Student: The target is a UspA domain-containing protein from Archaeoglobales, with this sequence: MKVLVPLDFSKEAEKALEFAKKHGWSVIVLHVLEESMLEKVYPWFSKPGMDFKKFVEERLREVEKELEKYDAEKRIVKTGKCWKAIIETAEEEGVDMIVMTERGSGAVEMQEFVLGSCAEKVARHAKKPVLIVR

The starting binder is a nanobody: QVQLQESGGGLVQAGGSLRLSCAASGTTFNIVARGWYRQAPGKEREFVAAITKDGDTNYADSVKGRFTISRDNAKNTVYLQMNSLKPEDTAVYYCAVLRRNPRTLNFFEYWGQGTQVTVSS

The predicted pose of the binder on its target:
């Protein structure tokens, strides 16, 4: 079994990775840098020599370094809409299933919206099976 | 939670100056930038100026050369010196801070209540 596990580096998202690994599945991890958040924060950091593309590239390098901490067969970083990137990557990598978390009953912060609404849209639009780990 | 308190707004004639202040309190760890947005009646909120923790500053084109952002890290306070004010600078000015979770790498914006700046002709 080959599965895609989207991560946002939260403890909640790690539950999906742990679940997949406990079942002995081959795991591909994916982090999606949300385009809307990058666009929102870019003005704070804009300066001569730091256009939006360069800003995004630096954020990608940070995420790639963070993703190296995870034990997986493959580690992928993409930018864009969370749910689209997940569905596209699942098809590109030929995974059997997408394994993700639902926002847990304790999650009330801004990060809740990244995986919660993303998981809903993935479940509605994916052609692959989607497993929601609780 | 970050709590933000703006002060220094008011009414001023065109060509005049104002200095806005914003003090931050509460959870101030991991602030990576401090800044100002503004919103004029009937318009979308727009970026005005920011200063990063490293001291780099950035300004909207419409205010470059007229506004200066600065900070006093000991007081957890950011300032906006607004010179050569024009009627089109009339807006509610919002203090904002940008925090970054060092683990998840996510950004979080926190906003003040806003202070009115009115520039008369």
């Amino acid at each position: 079994m080959k599965v895609l596990v989207p991560l946002d580096f939260s403890k909640e998202a790690e539950k999906a990775l742990e679940f997949a690994k406990k079942h002995g599945w081959s795991v591909i991890v994916l982090h999606v840098l949300e385009e809307s958040m990058l666009e929102k924060v870019y003005p704070w950091f804009s300066k001569p020599g730091m256009d939006f593309k360069k800003f995004v590239e630096e954020r990608l390098r940070e995420v790639e370094k963070e993703l190296e901490k995870y034990d997986a067969e493959k580690r992928i970083v993409k930018t864009g809409k969370c749910w689209k990137a997940i569905i596209e990557t699942a098809e590109e990598e030929g995974v059997d299933m997408i394994v993700m978390t639902e926002r847990g009953s304790g999650a009330v912060e801004m990060q809740e919206f990244v995986l919660g609404s993303c998981a809903e849209k993935v479940a509605r639009h994916a052609k692959k099976p989607v497993l929601i780990v609780r | 939670q970050v709590q933000l308190q703006e002060s220094g707004g008011g009414l001023v004639q065109a060509g005049g100056s104002l200095r806005l202040s914003c003090a931050a309190s509460g959870t101030t760890f991991n602030i990576v930038a401090r800044g100002w947005y503004r919103q004029a009646p009937g318009k979308e909120r727009e970026f005005v100026a920011a200063i990063t923790k490293d001291g780099d500053t950035n300004y909207a084109d419409s205010v470059k050369g007229r506004f200066t952002i600065s900070r006093d890290n000991a007081k957890n306070t950011v300032y906006l010196q607004m010179n050569s004010l024009k009627p089109e600078d009339t807006a509610v000015y919002y203090c904002a801070v940008l925090r970054r979770n060092p683990r998840t790498l996510n950004f979080f914006e926190y906003w003040g209540q806003g202070t009115q700046v009115t520039v008369s002709s």

How does it sit on the target?

Tutor: The structures here are computed, and each outcome comes from comparing a prediction model's interface scores, with nothing measured. Numbering runs sequentially along each chain, without an antibody scheme.

The binder surrounds target Trp44 with Ala33 in CDR1, Tyr37 and Phe47 in the framework, Ala50 in CDR2, and Ala96, Leu98 and Glu109 in CDR3. From CDR2, Thr52 touches target Phe45, Asp56 pairs with target Lys47, and Asn58 hydrogen-bonds to the target backbone. CDR3 also reaches helical target residues including Met37, Val41, Arg59 and Glu62.

Student: The first step changes binder alanine 50 to valine and, in CDR3, arginine 103 to lysine. What happens?

Tutor: The score is about level, so the start remains the running best. Valine touches target Trp44 as alanine does, though binder Phe47 loses its packing and binder Tyr37 its hydrogen bond. Arginine's bonds to target Glu14 and the Phe9 backbone give way to glancing contacts, which suggests they are dispensable.

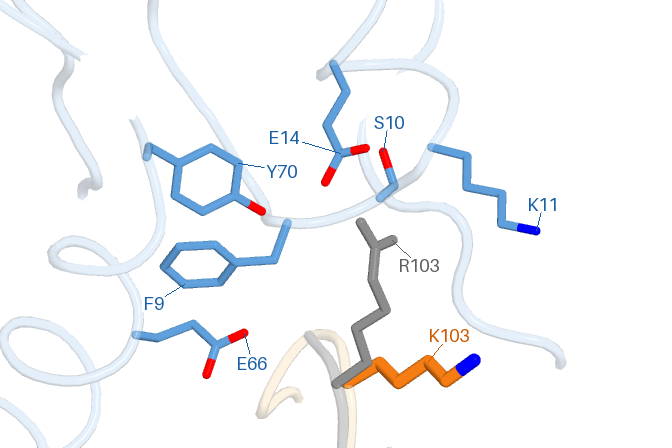
Arginine 103 to lysine, with the old side chain gray, the new one orange, and target residues including Phe9, Glu14 and Glu66 blue. Dashes in these pictures mark polar contacts in a single prediction; the text counts only contacts that most of the models share.

Student: What about arginine 100 to asparagine, in CDR3?

Tutor: That is far inferior by the score and is dropped. Arginine forms a salt bridge with target Glu62, despite lying near the like-charged target Arg59. The short, neutral asparagine finds no lasting partner, and binder Arg103 loses its bonds too. Reach and positive charge probably matter here.

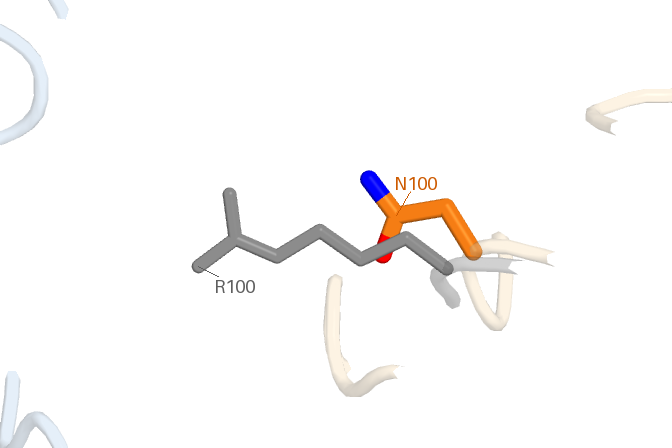
Arginine 100 to asparagine, with the old binder overlaid on the new pose.

Student: And phenylalanine 108 to tryptophan, also in CDR3?

Tutor: It roughly ties with the running best, which stays. Phenylalanine rests against target Met110, while the larger ring meets target Val108 instead. One hydrophobic contact seems to substitute for another.

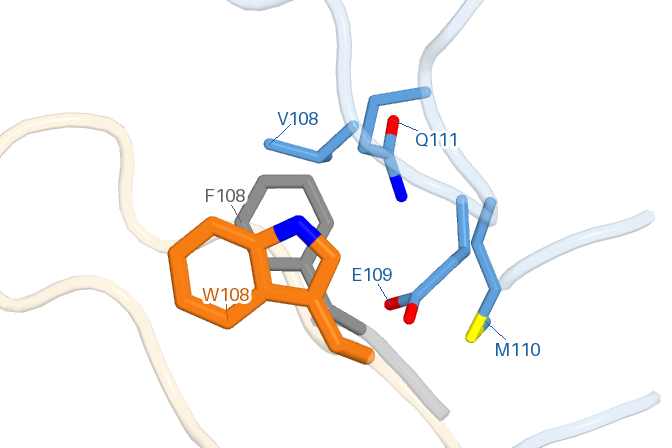
Phenylalanine 108 to tryptophan, beside target Val108 and Met110.

Student: Next door, how does phenylalanine 107 to leucine fare?

Tutor: By the score it is far inferior, so phenylalanine stays. Its ring lies against target Met37, Val41, Phe45 and Arg59, whereas leucine only grazes the first two. Binder Glu109 also loses its hydrogen bond to target Trp44. Being hydrophobic is apparently not enough without the size to span this patch.

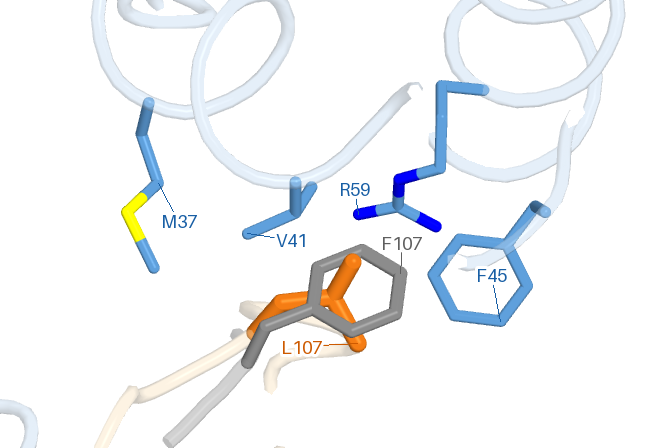
Phenylalanine 107 to leucine, among target Met37, Val41, Phe45 and Arg59.

Student: What if CDR3 takes both glutamate 109 to asparagine and tyrosine 110 to phenylalanine?

Tutor: This step is superior by the score, and both edits enter the running best. The contacts do not explain why. Glutamate has a salt bridge to target Lys40 and a hydrogen bond to target Trp44, while asparagine merely brushes that tryptophan. Binder position 110 has no stable target contact either way, and neither edit can be credited alone.

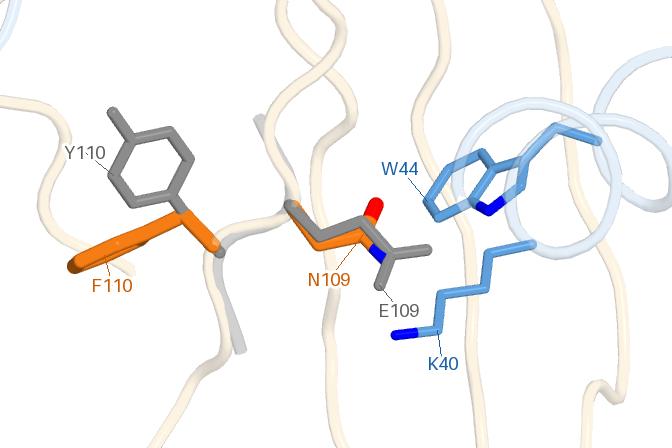
Glutamate 109 to asparagine and tyrosine 110 to phenylalanine, with target Lys40 and Trp44.

Student: On that design, what does arginine 99 to tyrosine do in CDR3?

Tutor: The result is inferior by the score and is not kept. Neither side chain holds a contact with the target, so the interface offers no clear reason.

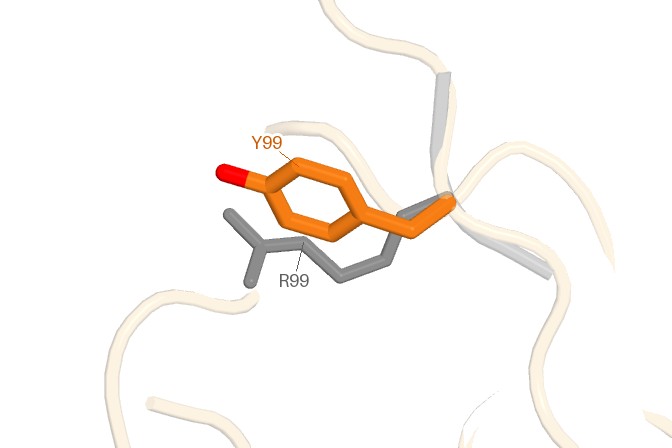
Arginine 99 to tyrosine, with no target residue near enough to draw.

Student: How about arginine 34 to methionine, in CDR1?

Tutor: It too is inferior by the score, and arginine remains. Both residues only skim target Trp44. The edit removes a charge, but no contact change accounts for the decline.

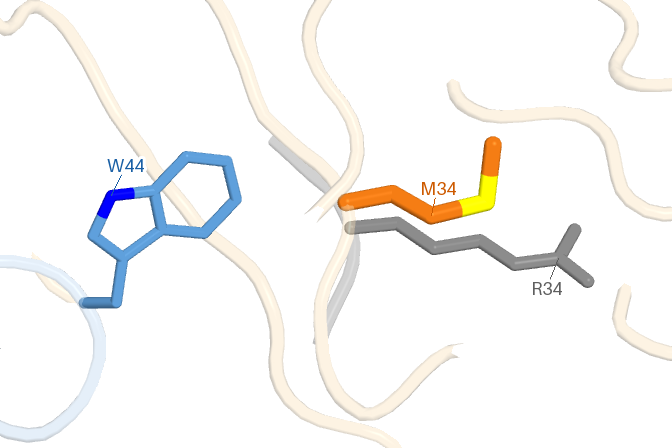
Arginine 34 to methionine, near target Trp44.

Student: Back in CDR3, what follows from threonine 104 to aspartate?

Tutor: A design far inferior by the score, which is set aside. In the running best, threonine leans on target Ser10. Aspartate instead makes a backbone hydrogen bond with target Arg59, and the pose shifts. New contacts appear, but binder Asn58 loses its hold on target Ser46. The added charge may fit the original seating poorly.

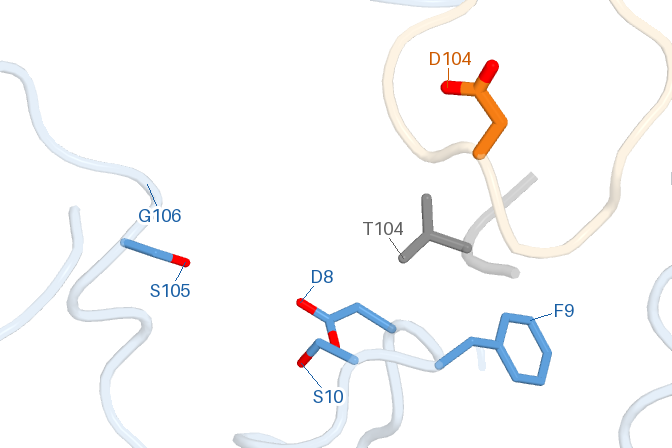
Threonine 104 to aspartate, with target Asp8, Phe9 and Ser10.

Student: Suppose a step combines alanine 33 to leucine with phenylalanine 107 to tyrosine?

Tutor: The pair is inferior by the score, so neither carries forward. Tyrosine keeps phenylalanine's partners, and leucine reaches target Phe45 as well as Trp44. However, binder Thr52 loses target Phe45, and binder Asp56 loses its salt bridge. Leucine might crowd CDR2, though the new hydroxyl could also be responsible.

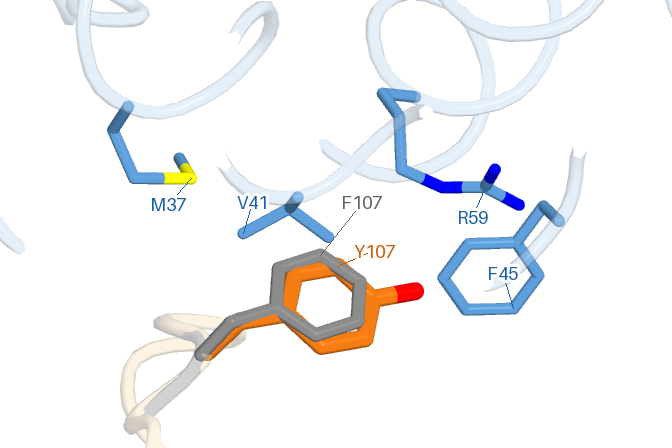
Phenylalanine 107 to tyrosine, among target Met37, Val41, Phe45 and Arg59.

Student: And threonine 52 to phenylalanine, in CDR2?

Tutor: Superior by the score, it becomes the running best. Threonine touches only target Phe45, while phenylalanine meets both Trp44 and Phe45, plausibly because a broad ring suits this aromatic pair. Binder Asn58 gains a hydrogen bond to the backbone of target Trp44, and binder Asn109 also bonds to that residue, although some packing elsewhere is lost.

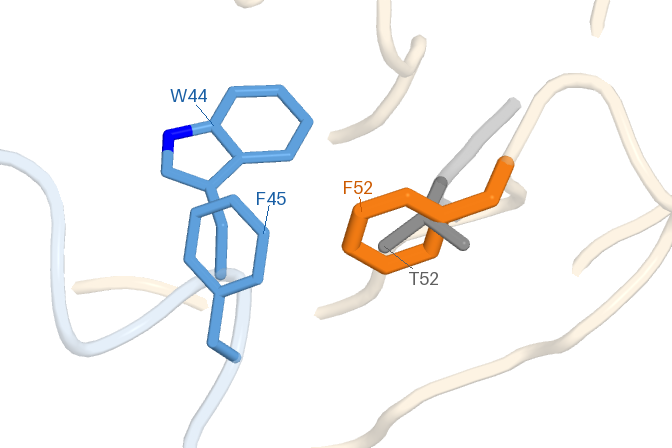
Threonine 52 to phenylalanine, beside target Trp44 and Phe45.

Student: What does arginine 99 to tyrosine do on this running best?

Tutor: Here it is superior by the score and is carried forward. Arginine still has no stable partner, but tyrosine now lies against target Met110, and aromatic rings generally pair well with methionine. The only sequence difference from the earlier attempt is binder Phe52, which may seat the binder so that tyrosine can reach. An edit's value can depend on its background.

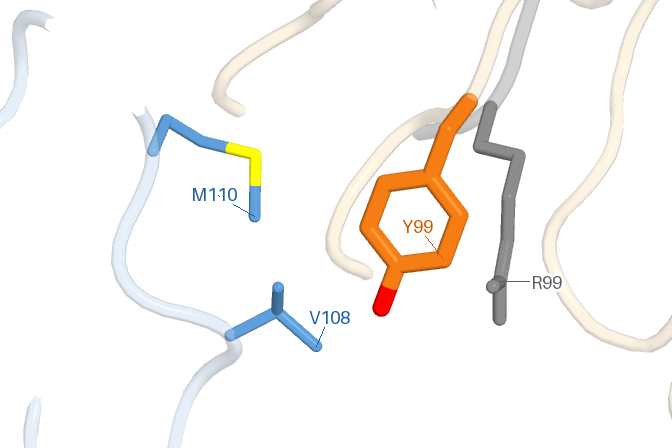
Arginine 99 to tyrosine, with target Val108 and Met110.

Student: What comes of asparagine 109 to methionine?

Tutor: Methionine is far inferior by the score, so asparagine stays. By now asparagine hydrogen-bonds to target Trp44 and the backbone of target Lys40. Methionine touches both, plus target Val41, but makes neither bond. This spot appears to favor a polar group over extra hydrophobic surface.

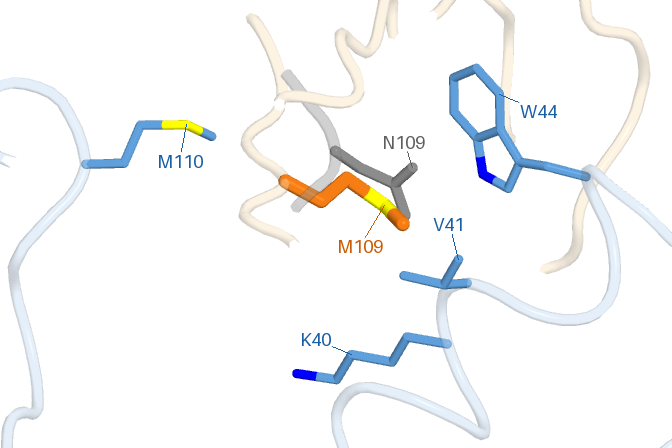
Asparagine 109 to methionine, with target Lys40, Val41 and Trp44.

Student: And leucine 98 to tyrosine together with phenylalanine 108 to tyrosine?

Tutor: That step is far inferior by the score and is discarded. Leucine nestles against target Val41, Trp44 and Phe45, and phenylalanine against target Met110. The edited binder cannot be placed reliably, so its contacts are unknown. Crowding at binder position 98 is plausible, but the edits are not separated.

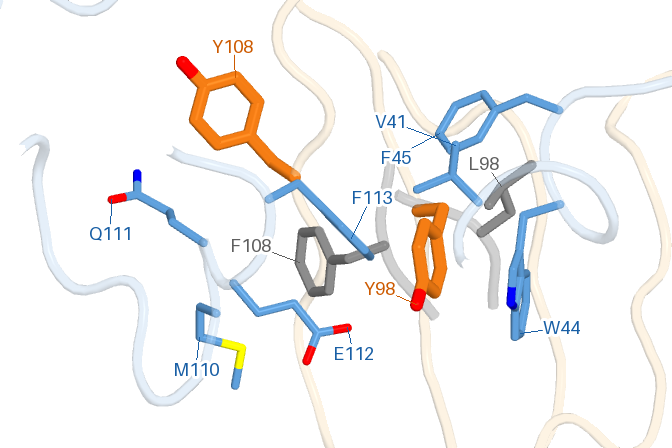
Leucine 98 to tyrosine and phenylalanine 108 to tyrosine, with target Val41, Trp44, Phe45 and Met110.

Student: How does arginine 100 to isoleucine compare?

Tutor: By the score it is far inferior to the running best, which keeps arginine. Isoleucine cannot form the salt bridge with target Glu62 and only grazes target Arg59. The pose moves, and binder Asp56 parts from target Lys47. With both a polar and a hydrophobic replacement faring badly, the long, charged side chain looks important.

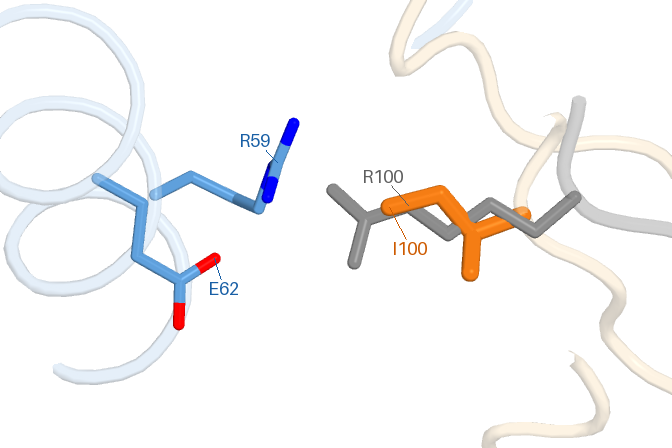
Arginine 100 to isoleucine, near target Arg59 and Glu62.

Student: What about asparagine 106 to serine, in CDR3?

Tutor: The score is essentially unchanged, and the running best stands. Either small polar residue makes only faint contact with target Met37, so there is probably little to gain or lose in this swap.

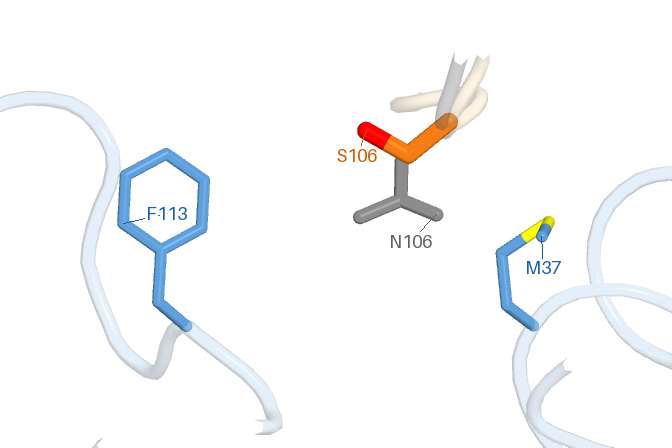
Asparagine 106 to serine, with target Met37 and Phe113.

Student: What happens with asparagine 58 to glutamine plus phenylalanine 108 to serine?

Tutor: Together they are far inferior by the score, and both are dropped. Asparagine bonds to the target backbone at Pro43 and Trp44. The longer glutamine bonds at target Ser46 instead and touches target Lys47, which loses its salbridge partner, binder Asp56. Serine gives up target Met110 and scarcely reaches target Glu112. Either the displaced bonds or the missing ring could explain the drop.

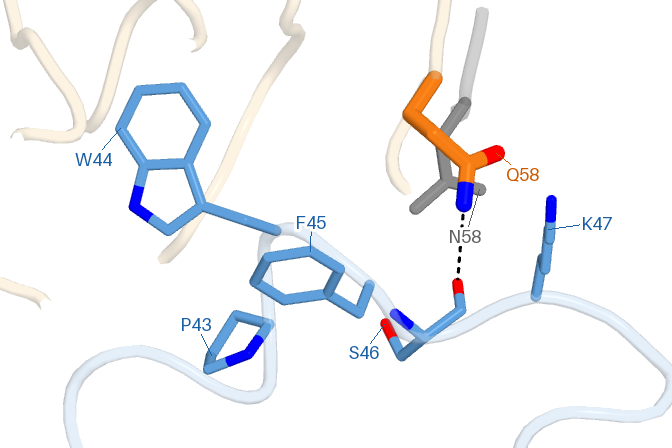
Asparagine 58 to glutamine, along target Pro43 through Lys47.

Student: And leucine 105 to alanine with phenylalanine 108 to tyrosine, both in CDR3?

Tutor: This combination is far inferior by the score and is not adopted. Leucine covers target Val63 and Glu66, while the small alanine touches target Arg59 instead. Tyrosine trades target Met110 for packing and a hydrogen bond with target Glu112, and binder Phe107 loses target Met37. Lost hydrophobic packing is a likely cause, though it cannot be pinned on one edit.

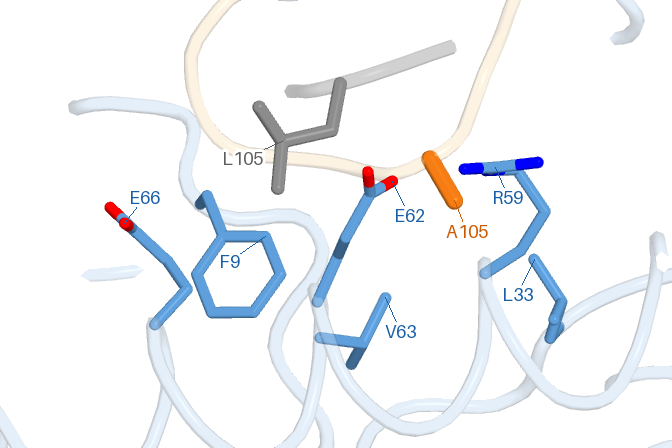
Leucine 105 to alanine, with target Arg59, Val63 and Glu66.

Student: Which design is best overall?

Tutor: The one carrying threonine 52 to phenylalanine, arginine 99 to tyrosine, glutamate 109 to asparagine and tyrosine 110 to phenylalanine. It is far superior to the start by the score, and its interface is predicted with confidence. Its sequence is: QVQLQESGGGLVQAGGSLRLSCAASGTTFNIVARGWYRQAPGKEREFVAAIFKDGDTNYADSVKGRFTISRDNAKNTVYLQMNSLKPEDTAVYYCAVLYRNPRTLNFFNFWGQGTQVTVSS

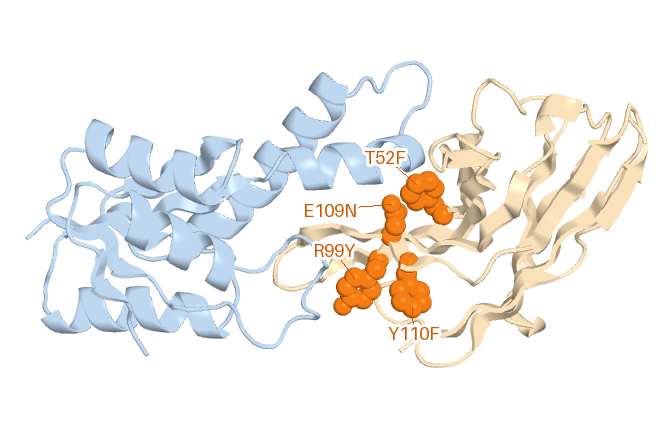
The whole final complex, with the target pale blue, the binder pale orange, and side chains that differ from the start as orange spheres.

Student: So what does this target want from a binder?

Tutor: The predictions favor a hydrophobic cradle for target Trp44 and Phe45, built from binder Tyr37, Phe47, Phe52 and Leu98, with alanines at 33, 50 and 96. They also favor a broad ring at binder position 107 and, once Phe52 is present, tyrosine at 99 facing target Met110. Binder position 108 accepts phenylalanine or tryptophan.

Around that core, they favor binder Arg100 reaching target Glu62 and a hydrogen-bonding asparagine at binder position 109. Binder Asp56, Asn58 and Leu105 supply a salt bridge, backbone bonds and helix packing, though no step isolates their contributions.

In the binder, they disfavor shrinking Phe107, replacing Arg100 with a shorter neutral residue, aspartate at 104, and methionine at 34 or 109. Extra bulk at 33 or 98 is also suspect, although that evidence comes only from paired edits.